A phenylalanine at the end of a helix stood at the centre of this site on the putative monooxygenase ydhR. In the starting model, an antibody Fv gathered around its ring with loops from both the heavy chain (HC) and the light chain (LC).

Target sequence: MPVLLQVDFKSEGPFGQEMSEAYADLAKSINGEPGFLWKIWTENEETQEAGGIYLFDTRQHAEDYLTMHTARLESFGITGIRGRIFDVNGPLTEMTSGPVK

Starting Fv: VH: QVQLVQSGAEVKKPGSSVKVSCKASGGTFSRGMFSWVRQAPGQGLEYLGYIKPSDGETRYNQKFKGRVTITADKSTSTAYMELSSLRSEDTAVYYCARLILDFSTWTLIDYWGQGTMVTVSS VL: DVVMTQSPLSLPVTLGQPASISCRSSQSRDERIAKDTFYWFQQRPGQSPRRLIYKASTLDSGVPDRFSGSGSGTDFTLKISRVEAEDVGVYYCMQLNKGLMTFGQGTKLEIK

The predicted pose of the binder on its target:
């Protein structure tokens, strides 16, 4: 059963197209993470926040990624990282055309 | 290009305070962090702390907590380090360094000022 | 608190000979994080520190290929295959922890 990981943090930018260009290689590299299925990249320039909504094939893979990534960001001095893992209600998500794989 | 220019050398008496400036040009001032590092004559590098201009967050080396204050002024793109209750042991070159995280490589890109000599003597 | 311990602290070397500097971190970390947060700096006499190696083993731009870095876990090594006169200076390992730069004591490299 896939699980959803929500991550957000304070971001100084860039946002928009500049963000897309600056982080393109990072986005490609995330495709290689164990159990990774997809990510919706999120940004809010008004609140100065960035992050993503990730789908992983298992809870263990999502937990492993969150633990590693949080520690990595913290090592570089990034704070205010919020990460949460949710089970996906498959039937309701499919009724509303949400991606479950 | 990011450049950091520090204020000039200072001679201070014990018990006084010194405030060193670090003016940044190039890049976006509110990105990353400004760190301060000192080096006493013939000694190694010693970290004092940092500020993030984006939200004002600071962290200090516990050795200096209580005597060091690091600030930033976005309007002038300038970071400051103030050291109080000066002692002769505080005689050192004080460097500012700007650290910007490059997410594509997972590295901090570091830019250094030229250093500011602070001499504490009676 | 993280402590970075360098060995040796003084390294006299004959021109053209190899040099090796060790650094040990007191903190055990995930292997990917340990490497990604590990740096070597060079400080020539009278100059600001200069990044030499990042991510434990990647040479910075303009650094001669006679320099190399290696290591894993808590133990890291900087090597110079053939020391040249311009290599005189002090070498620092550094590891990031919660945004704080933790430097080793420094290794003074001199030509004897």
């Amino acid at each position: 059963m896939p699980v959803l990981l929500q991550v957000d943090f304070k971001s100084e930018g860039p946002f928009g197209q500049e963000m897309s260009e600056a982080y393109a290689d990072l986005a490609k590299s995330i495709n290689g993470e164990p159990g990774f299925l997809w990510k919706i990249w999120t940004e809010n320039e008004e609140t100065q926040e960035a992050g993503g909504i990730y789908l992983f094939d298992t809870r263990q893979h999502a937990e492993d990624y969150l633990t590693m990534h949080t520690a990595r960001l913290e090592s570089f001095g990034i704070t205010g990282i919020r990460g949460r893992i949710f089970d996906v209600n498959g039937p309701l998500t499919e009724m509303t055309s949400g991606p479950v794989k | 290009q990011v450049q950091l220019v520090q204020s000039g050398a200072e001679v201070k008496k014990p018990g006084s305070s010194v405030k060193v400036s670090c003016k940044a040009s190039g890049g976006t001032f509110s990105r990353g962090m400004f760190s301060w590092v000192r080096q006493a004559p013939g000694q190694g590098l010693e970290y004092l702390g940092y500020i993030k201009p984006s939200d004002g967050e600071t962290r200090y080396n516990q050795k200096f907590k209580g005597r060091v204050t690091i600030t930033a002024d976005k309007s002038t793109s300038t970071a400051y380090m103030e050291l109080s209750s000066l002692r002769s042991e505080d005689t050192a070159v004080y460097y500012c360094a700007r650290l910007i995280l490059d997410f594509s490589t997972w590295t901090l890109i570091d830019y250094w000022g030229q250093g500011t000599m602070v001499t504490v003597s009676s | 608190d993280v402590v970075m311990t360098q060995s040796p602290l003084s390294l006299p070397v004959t021109l053209g000979q190899p040099a090796s500097i060790s650094c040990r971190s007191s903190q055990s970390r995930d292997e990917r994080i340990a490497k990604d947060t590990f740096y070597w700096f060079q400080q020539r006499p009278g100059q600001s520190p200069r990044r030499l190696i990042y991510k434990a083993s990647t040479l910075d731009s303009g650094v001669p290929d006679r320099f190399s870095g290696s290591g894993s876990g808590t133990d890291f090594t900087l090597k110079i295959s053939r020391v040249e006169a311009e290599d005189v200076g002090v070498y620092y390992c550094m590891q990031l922890n919660k945004g704080l730069m933790t430097f080793g004591q420094g290794t003074k490299l001199e030509i004897k």

All structures and binding effects described here were computed, and none was measured. Residues are numbered sequentially along each chain, and those marked HC or LC belong to the antibody. Each mutant was built on, and compared with, the best design so far, called the baseline.

## Mutant 1: HC 31, 50, 55 and LC 99

Swapping HC Arg31 to Pro, HC Tyr50 to Phe, HC Asp55 to Ser and LC Gly99 to Met seemed to hurt predicted binding. HC Ser55 lost the aspartate's salt bridge to target Lys10, HC Pro31 only grazed target Glu12, and HC Phe50 made no lasting contact. LC Met99 rested against target Gly77 but lacked the glycine's backbone hydrogen bond to target Ser75. The lost polar bonds were plausible causes, though no swap could be singled out. The starting Fv remained the baseline.

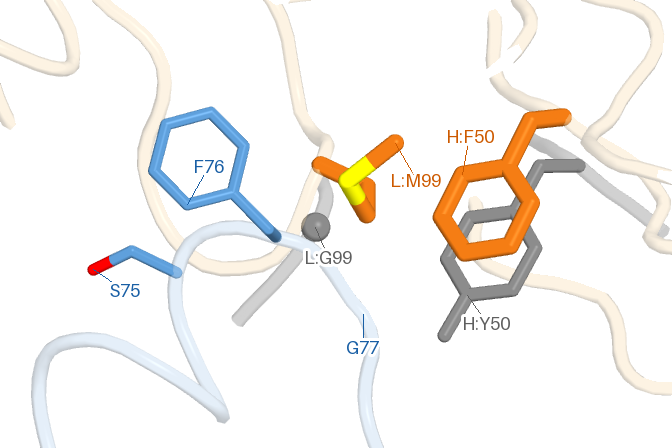
LC Gly99 to Met and HC Tyr50 to Phe near target Ser75, Phe76 and Gly77, with old side chains in gray, new ones in orange and target residues in blue. Each close-up shows one of several predicted models, with close polar atoms joined by dashes; a bond that most other predictions lack is treated as absent in the text.

## Mutant 2: HC 104

When HC Ser104 was changed to Asn, predicted binding went up. The serine, in CDR-H3, had made no stable contact. Asparagine hydrogen-bonded to the backbone of target Ala22, Ala24, Asp25 and Leu26, and lay against Tyr23 and Asp25. An amide reaches farther than a serine hydroxyl and offers both donor and acceptor groups, which probably let it engage this helix. This mutant became the baseline.

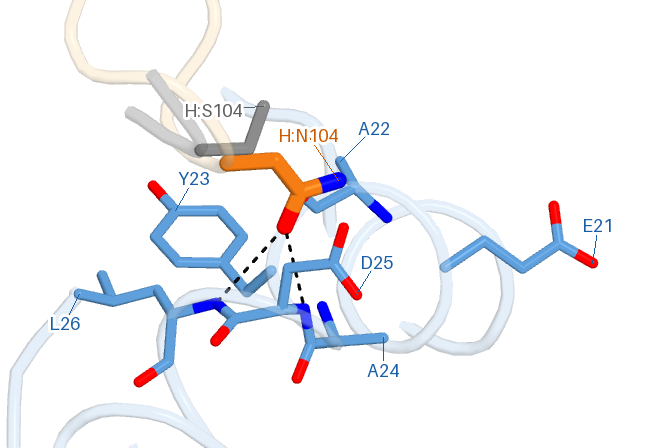
HC Ser104 to Asn beside the target stretch from Glu21 to Leu26.

## Mutant 3: HC 32 and LC 97, 98, 99

HC Gly32 to Ser, LC Asn97 to Pro, LC Lys98 to Val and LC Gly99 to Leu rendered the Fv a far weaker binder in the model. Both glycines had made backbone hydrogen bonds, HC Gly32 to target Glu12 and LC Gly99 to target Ser75, and both bonds disappeared. LC Leu99 leaned on target Phe76 and Gly77 instead, while CDR-H2 lost its links to target Lys10 and Thr79. Glycine permits close approaches and unusual backbone angles, so replacing it may have contributed. None of the swaps was kept.

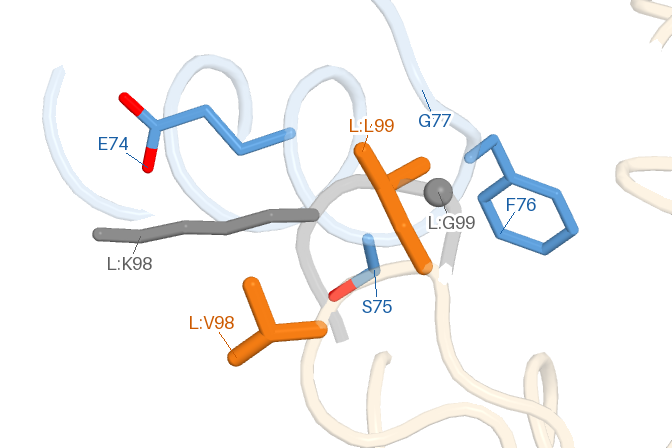
LC Gly99 to Leu and LC Lys98 to Val beside target Glu74 through Gly77.

## Mutant 4: HC 108

HC Leu108 to Tyr seemed neutral for predicted binding. Tyrosine preserved the leucine's contact with target Phe76 and added a hydrogen bond to that residue's backbone. A new bond replaces bonds to water, which may explain why it brought no clear gain. The baseline kept its leucine.

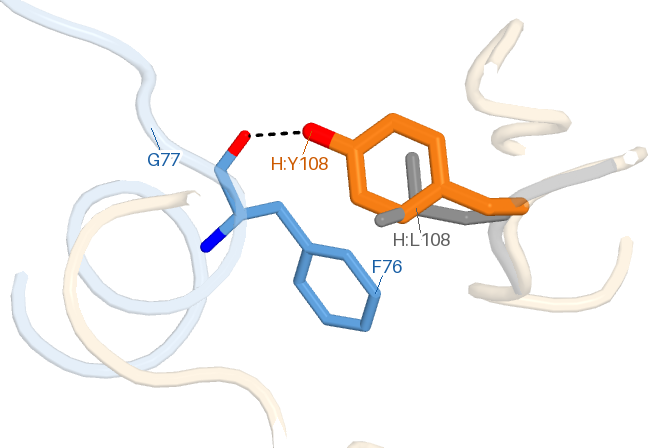
HC Leu108 to Tyr next to target Phe76 and Gly77.

## Mutant 5: LC 33

With LC Ile33 changed to Val, computed binding rose. Isoleucine in this CDR-L1 position had sat against target Ala71 and Arg72, and valine touched Met68 as well. Valine is also branched and nonpolar but one carbon smaller, so it may have settled more comfortably against the helix. The swap was carried forward.

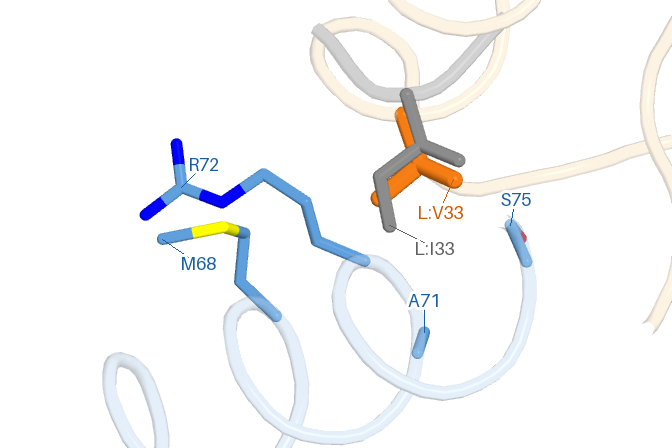
LC Ile33 to Val among target Met68, Ala71, Arg72 and Ser75.

## Mutant 6: LC 96

LC Leu96 to Ser left the Fv less potent in predicted binding. Leucine had pressed against target Phe76, whereas serine hydrogen-bonded to the backbone of target Ser75. LC Lys98 also gained a backbone bond to that serine, while LC Arg29 lost its bond there. Nonpolar cover for the aromatic ring was apparently worth more than the rearranged hydrogen bonds, and leucine stayed.

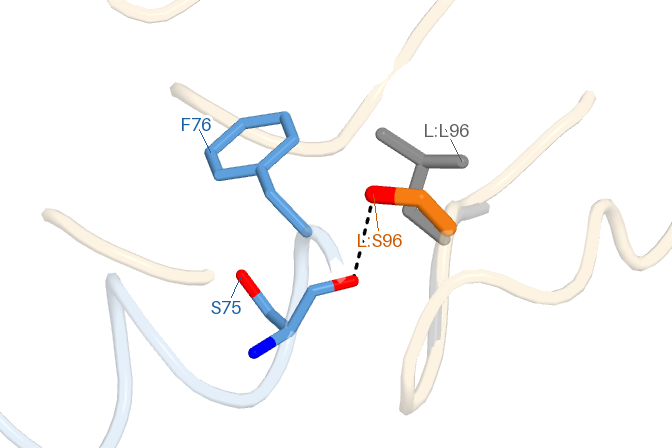
LC Leu96 to Ser by target Ser75 and Phe76.

## Mutant 7: HC 32, 104, 108 and LC 33

Together, HC Gly32 to Asn, HC Asn104 to Asp, HC Leu108 to Asn and LC Val33 to Ile appeared to hurt modelled binding badly. HC Asp104 lost the amide's backbone bonds and placed a negative charge near target Asp25. Although shaped like asparagine, a charged aspartate side chain cannot donate hydrogen bonds. HC Asn32 also let go of target Glu12, HC Asn108 left target Phe76, and LC Ile33 undid the previous improvement. Several causes were therefore likely, and the baseline stood.

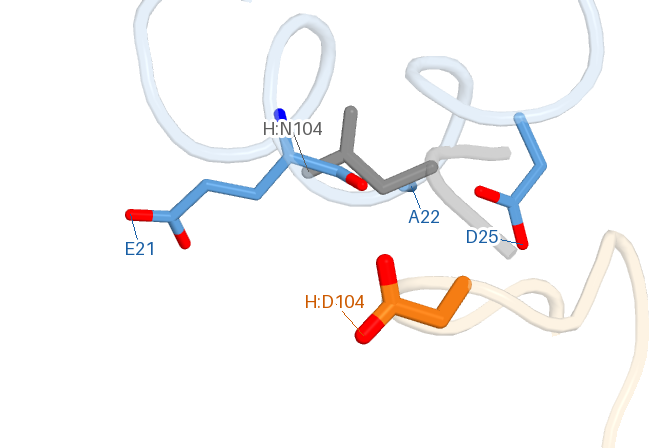
HC Asn104 to Asp near target Glu21, Ala22 and Asp25, with the old binder overlaid on the new pose.

## Mutant 8: HC 55, 103 and LC 39, 98

When HC Asp55 to Arg, HC Phe103 to Met, LC Tyr39 to His and LC Lys98 to Ala were combined, predicted binding went up. HC Arg55 gave up the salt bridge to target Lys10, yet lay along that lysine despite their like charges and hydrogen-bonded to the backbone of target Thr47 and Gln48. HC Glu57 took over the salt bridge, perhaps easing the repulsion.

HC Met103 kept the contact with target Tyr23 and exchanged Ile78 for Phe9. LC Ala98 made a backbone bond to target Ser75, and LC His39 lost a faint contact with target Phe76. The gain belonged to the set, and all four swaps entered the baseline.

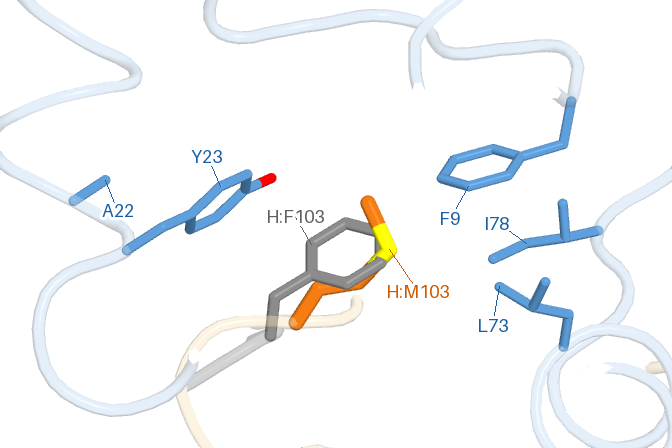
HC Phe103 to Met among target Phe9, Ala22, Tyr23, Leu73 and Ile78.

## Mutant 9: LC 98

Returning LC Ala98 to Lys made the Fv neither more nor less potent in predicted binding. Both residues bonded to target Ser75 backbone to backbone, an interaction that does not use the side chain. This suggested that the preceding gain had come mainly from among the other three swaps. Alanine was retained.

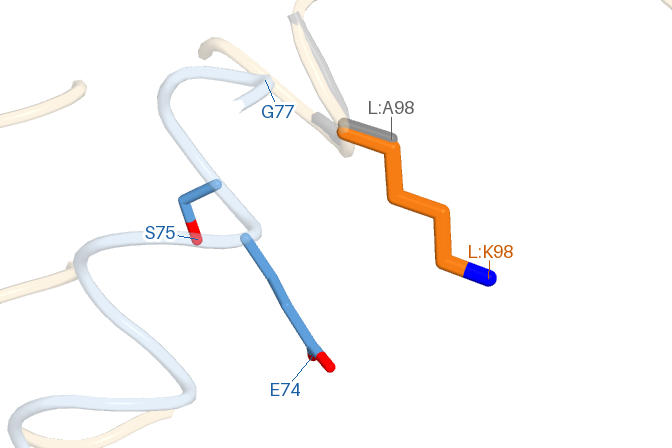
LC Ala98 to Lys near target Glu74, Ser75 and Gly77.

## Mutant 10: HC 101 and LC 32, 36, 37

HC Leu101 to Phe, LC Arg32 to Trp, LC Asp36 to Arg and LC Thr37 to Asn seemed to damage predicted binding severely. In the baseline, LC Arg32 formed a salt bridge with target Glu33, and the other three residues lay against target Phe76. Larger side chains may have crowded the ring, but the mutant could not be placed reliably on the target, so its contacts offered no explanation. It was discarded.

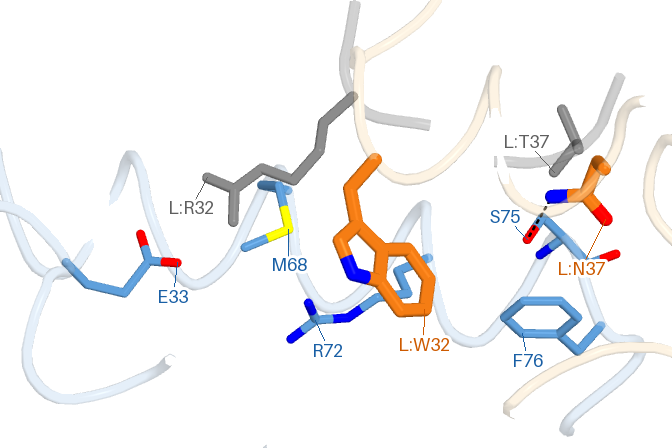
LC Arg32 to Trp and LC Thr37 to Asn with target Glu33, Met68, Arg72, Ser75 and Phe76.

## Mutant 11: HC 106

Once HC Trp106 was swapped to Asp, computed binding fell steeply. The indole had spanned target Leu26, His69, Arg72, Leu73 and Phe76. Aspartate formed a salt bridge and a backbone hydrogen bond with target Arg72, but could not cover that surface. An ion pair appeared to be a poor substitute for such broad packing, and the baseline kept tryptophan.

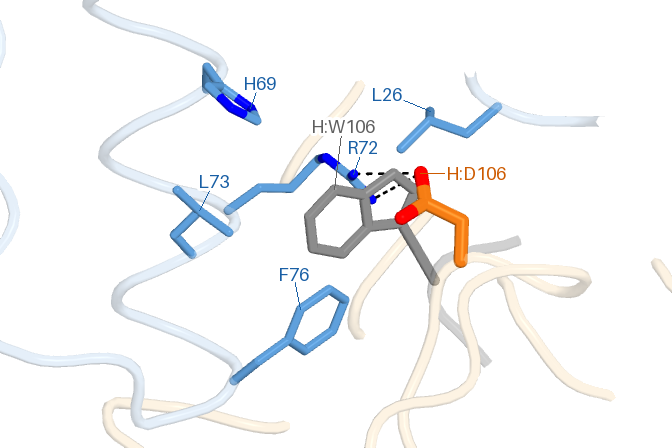
HC Trp106 to Asp among target Leu26, His69, Arg72, Leu73 and Phe76.

## Mutant 12: HC 31

HC Arg31 to Thr left the predicted binding strength about the same. In this baseline the arginine only skimmed target Glu12, Gly13, Pro14 and Glu18. Threonine brushed target Glu12, which gained a hydrogen bond from HC Ser54. So loosely engaged a position probably had little to lose. The swap was not adopted.

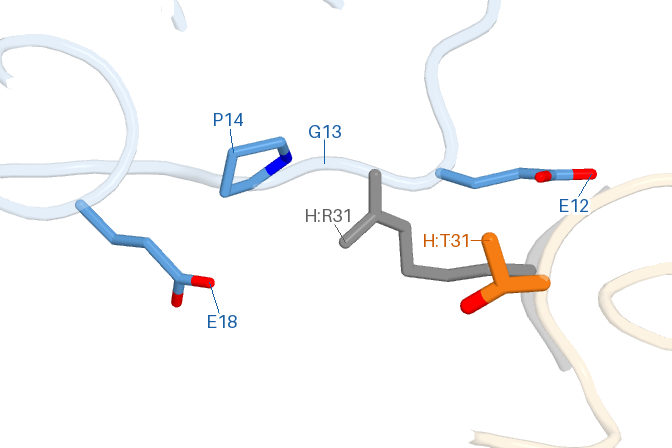
HC Arg31 to Thr near target Glu12, Gly13, Pro14 and Glu18.

## Mutant 13: HC 50, 57, 101 and LC 30

The set of HC Tyr50 to Asn, HC Glu57 to Asp, HC Leu101 to Arg and LC Asp30 to Asn looked very harmful to predicted binding. HC Asp57 kept the glutamate's charge but lost its bonds to target Lys10 and Thr79, presumably for lack of reach. HC Arg101 gained a salt bridge to target Glu12, yet brought a charge against nonpolar Phe76 and Ile78, where shedding water could be costly. HC Asn50 lost a marginal contact, and LC Asn30 still touched target Met68. The baseline was unchanged.

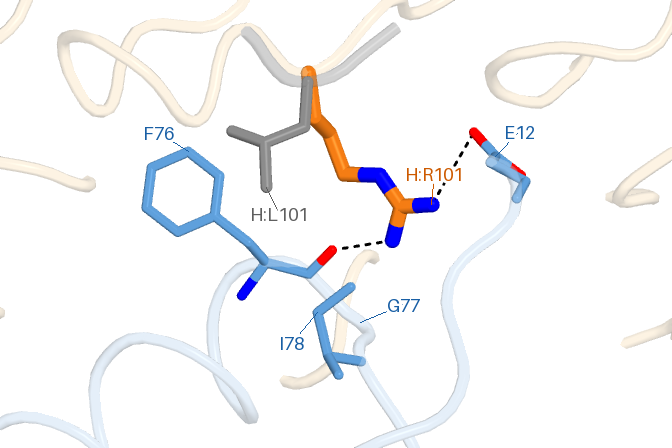
HC Leu101 to Arg with target Glu12, Phe76, Gly77 and Ile78.

## Mutant 14: LC 37

When LC Thr37 alone was changed to Asn, predicted binding stayed put. Asparagine remained against target Phe76 and gained a hydrogen bond to target Ser75 as LC Arg29 lost its own, possibly an even trade. This swap by itself thus did not account for the drop in mutant 10. Threonine stayed in the baseline.

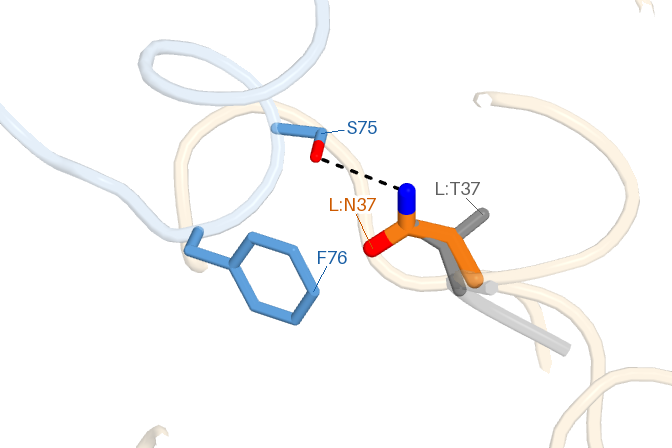
LC Thr37 to Asn beside target Ser75 and Phe76.

## Mutant 15: HC 57, 106 and LC 32, 99

HC Glu57 to Tyr, HC Trp106 to Tyr, LC Arg32 to His and LC Gly99 to Arg rendered the Fv far less potent in modelled binding. The replaced residues had supplied salt bridges to target Lys10 and Glu33, the broad indole packing, and a backbone bond to target Ser75. No trustworthy arrangement of the complex emerged, so the loss could not be traced to particular contacts. The mutant was set aside.

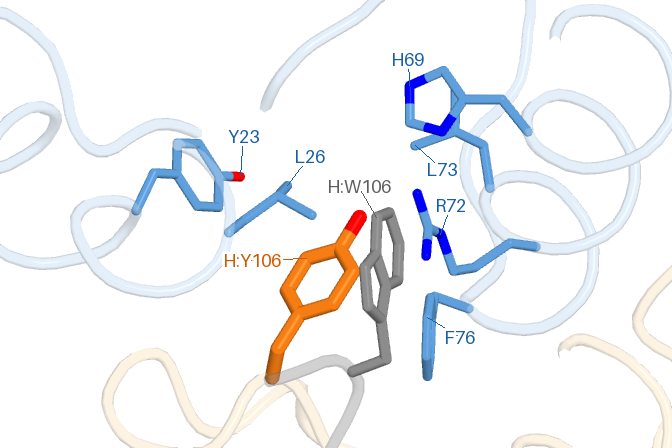
HC Trp106 to Tyr with target Tyr23, Leu26, His69, Arg72, Leu73 and Phe76.

## Mutant 16: LC 36

LC Asp36 to Glu appeared binding-neutral in the prediction. The longer acid stayed against target Phe76 and reached target Arg72 to form a salt bridge. The cost of desolvating and ordering flexible charged side chains may have cancelled their attraction. Aspartate was kept.

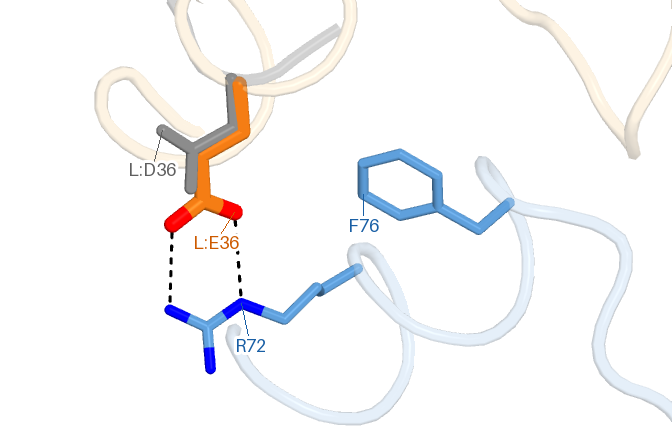
LC Asp36 to Glu next to target Arg72 and Phe76.

## Mutant 17: HC 50, 52, 103, 104

With HC Tyr50 to His, HC Lys52 to Thr, HC Met103 to Leu and HC Asn104 to His, predicted binding dropped sharply. The Fv shifted on the target. HC His104 made none of the asparagine's bonds, and neither HC His50 nor HC Thr52 held on to target Gly77. HC Leu103 kept target Tyr23 but met Pro14 and Ala22 in place of Phe9. Loss of the amide was one plausible cause among several. Nothing was carried forward.

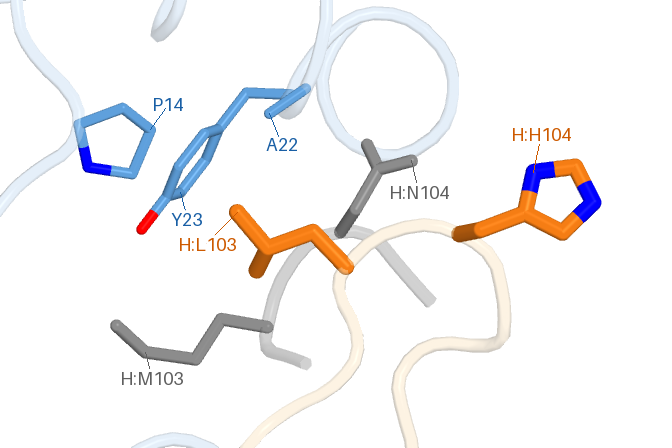
HC Asn104 to His and HC Met103 to Leu near target Pro14, Ala22 and Tyr23, with the old binder overlaid on the new pose.

## Mutant 18: HC 104

HC Asn104 to Val made the Fv a far weaker predicted binder. Valine, whose side chain cannot hydrogen-bond, found no lasting contact where asparagine had gripped target Ala22 through Leu26. The Fv moved, HC Met103 left target Phe9 and Tyr23, and HC Glu57 lost its salt bridge to target Lys10. This single swap suggested that the amide helped position the wider interface. Asparagine remained.

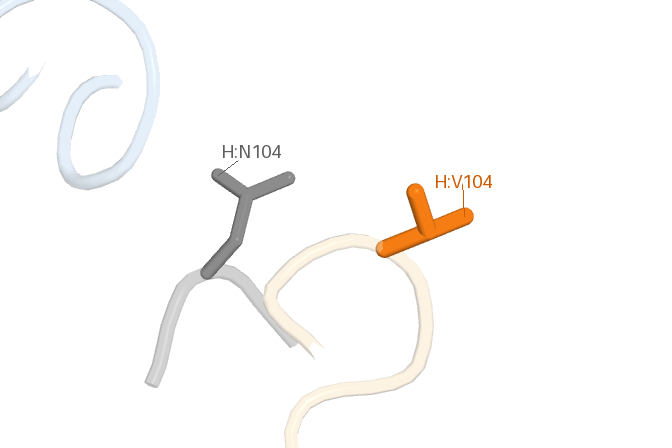
HC Asn104 to Val, with the old binder overlaid on the new pose.

## What the predictions favored

The best design was mutant 8, predicted to bind far better than the starting Fv. It carried HC Asp55 to Arg, HC Phe103 to Met, HC Ser104 to Asn, LC Ile33 to Val, LC Tyr39 to His and LC Lys98 to Ala.

Final Fv: VH: QVQLVQSGAEVKKPGSSVKVSCKASGGTFSRGMFSWVRQAPGQGLEYLGYIKPSRGETRYNQKFKGRVTITADKSTSTAYMELSSLRSEDTAVYYCARLILDMNTWTLIDYWGQGTMVTVSS VL: DVVMTQSPLSLPVTLGQPASISCRSSQSRDERVAKDTFHWFQQRPGQSPRRLIYKASTLDSGVPDRFSGSGSGTDFTLKISRVEAEDVGVYYCMQLNAGLMTFGQGTKLEIK

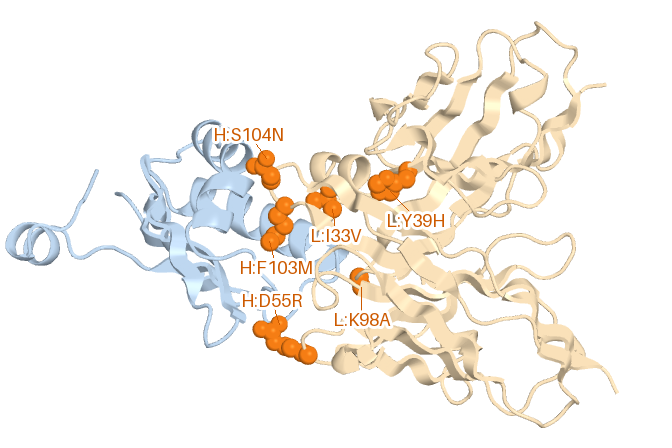
The whole final complex, with the target in pale blue, the binder in pale orange and side chains that differ from the start as orange spheres.

Above all, the predictions favored two CDR-H3 residues: HC Asn104, a neutral amide bonding to the target backbone between Ala22 and Leu26, and HC Trp106, a large aromatic covering the patch around target Leu26, Leu73 and Phe76. They also preferred nonpolar LC Leu96 against target Phe76 and compact LC Val33 against the helix bearing Met68 and Ala71.

Evidence from combined swaps was less specific. It supported glycine at HC 32 and LC 99 for backbone bonds, leucine at HC 101, and long charged side chains at HC Glu57 and LC Arg32 to reach target Lys10 and Glu33. HC Arg55 and HC Met103 were favored only as part of a set. HC 31, HC 108, LC 36, LC 37 and LC 98 each tolerated the single swap tried there.

The changes to avoid were replacing the HC 104 amide, trading nonpolar packing around target Phe76 for small polar or charged groups, and altering several of the supporting residues at once. An added hydrogen bond or salt bridge often left predicted binding unchanged. The clearest gain from new hydrogen bonds came where an idle side chain was replaced by one that reached the target backbone while the existing packing stayed intact.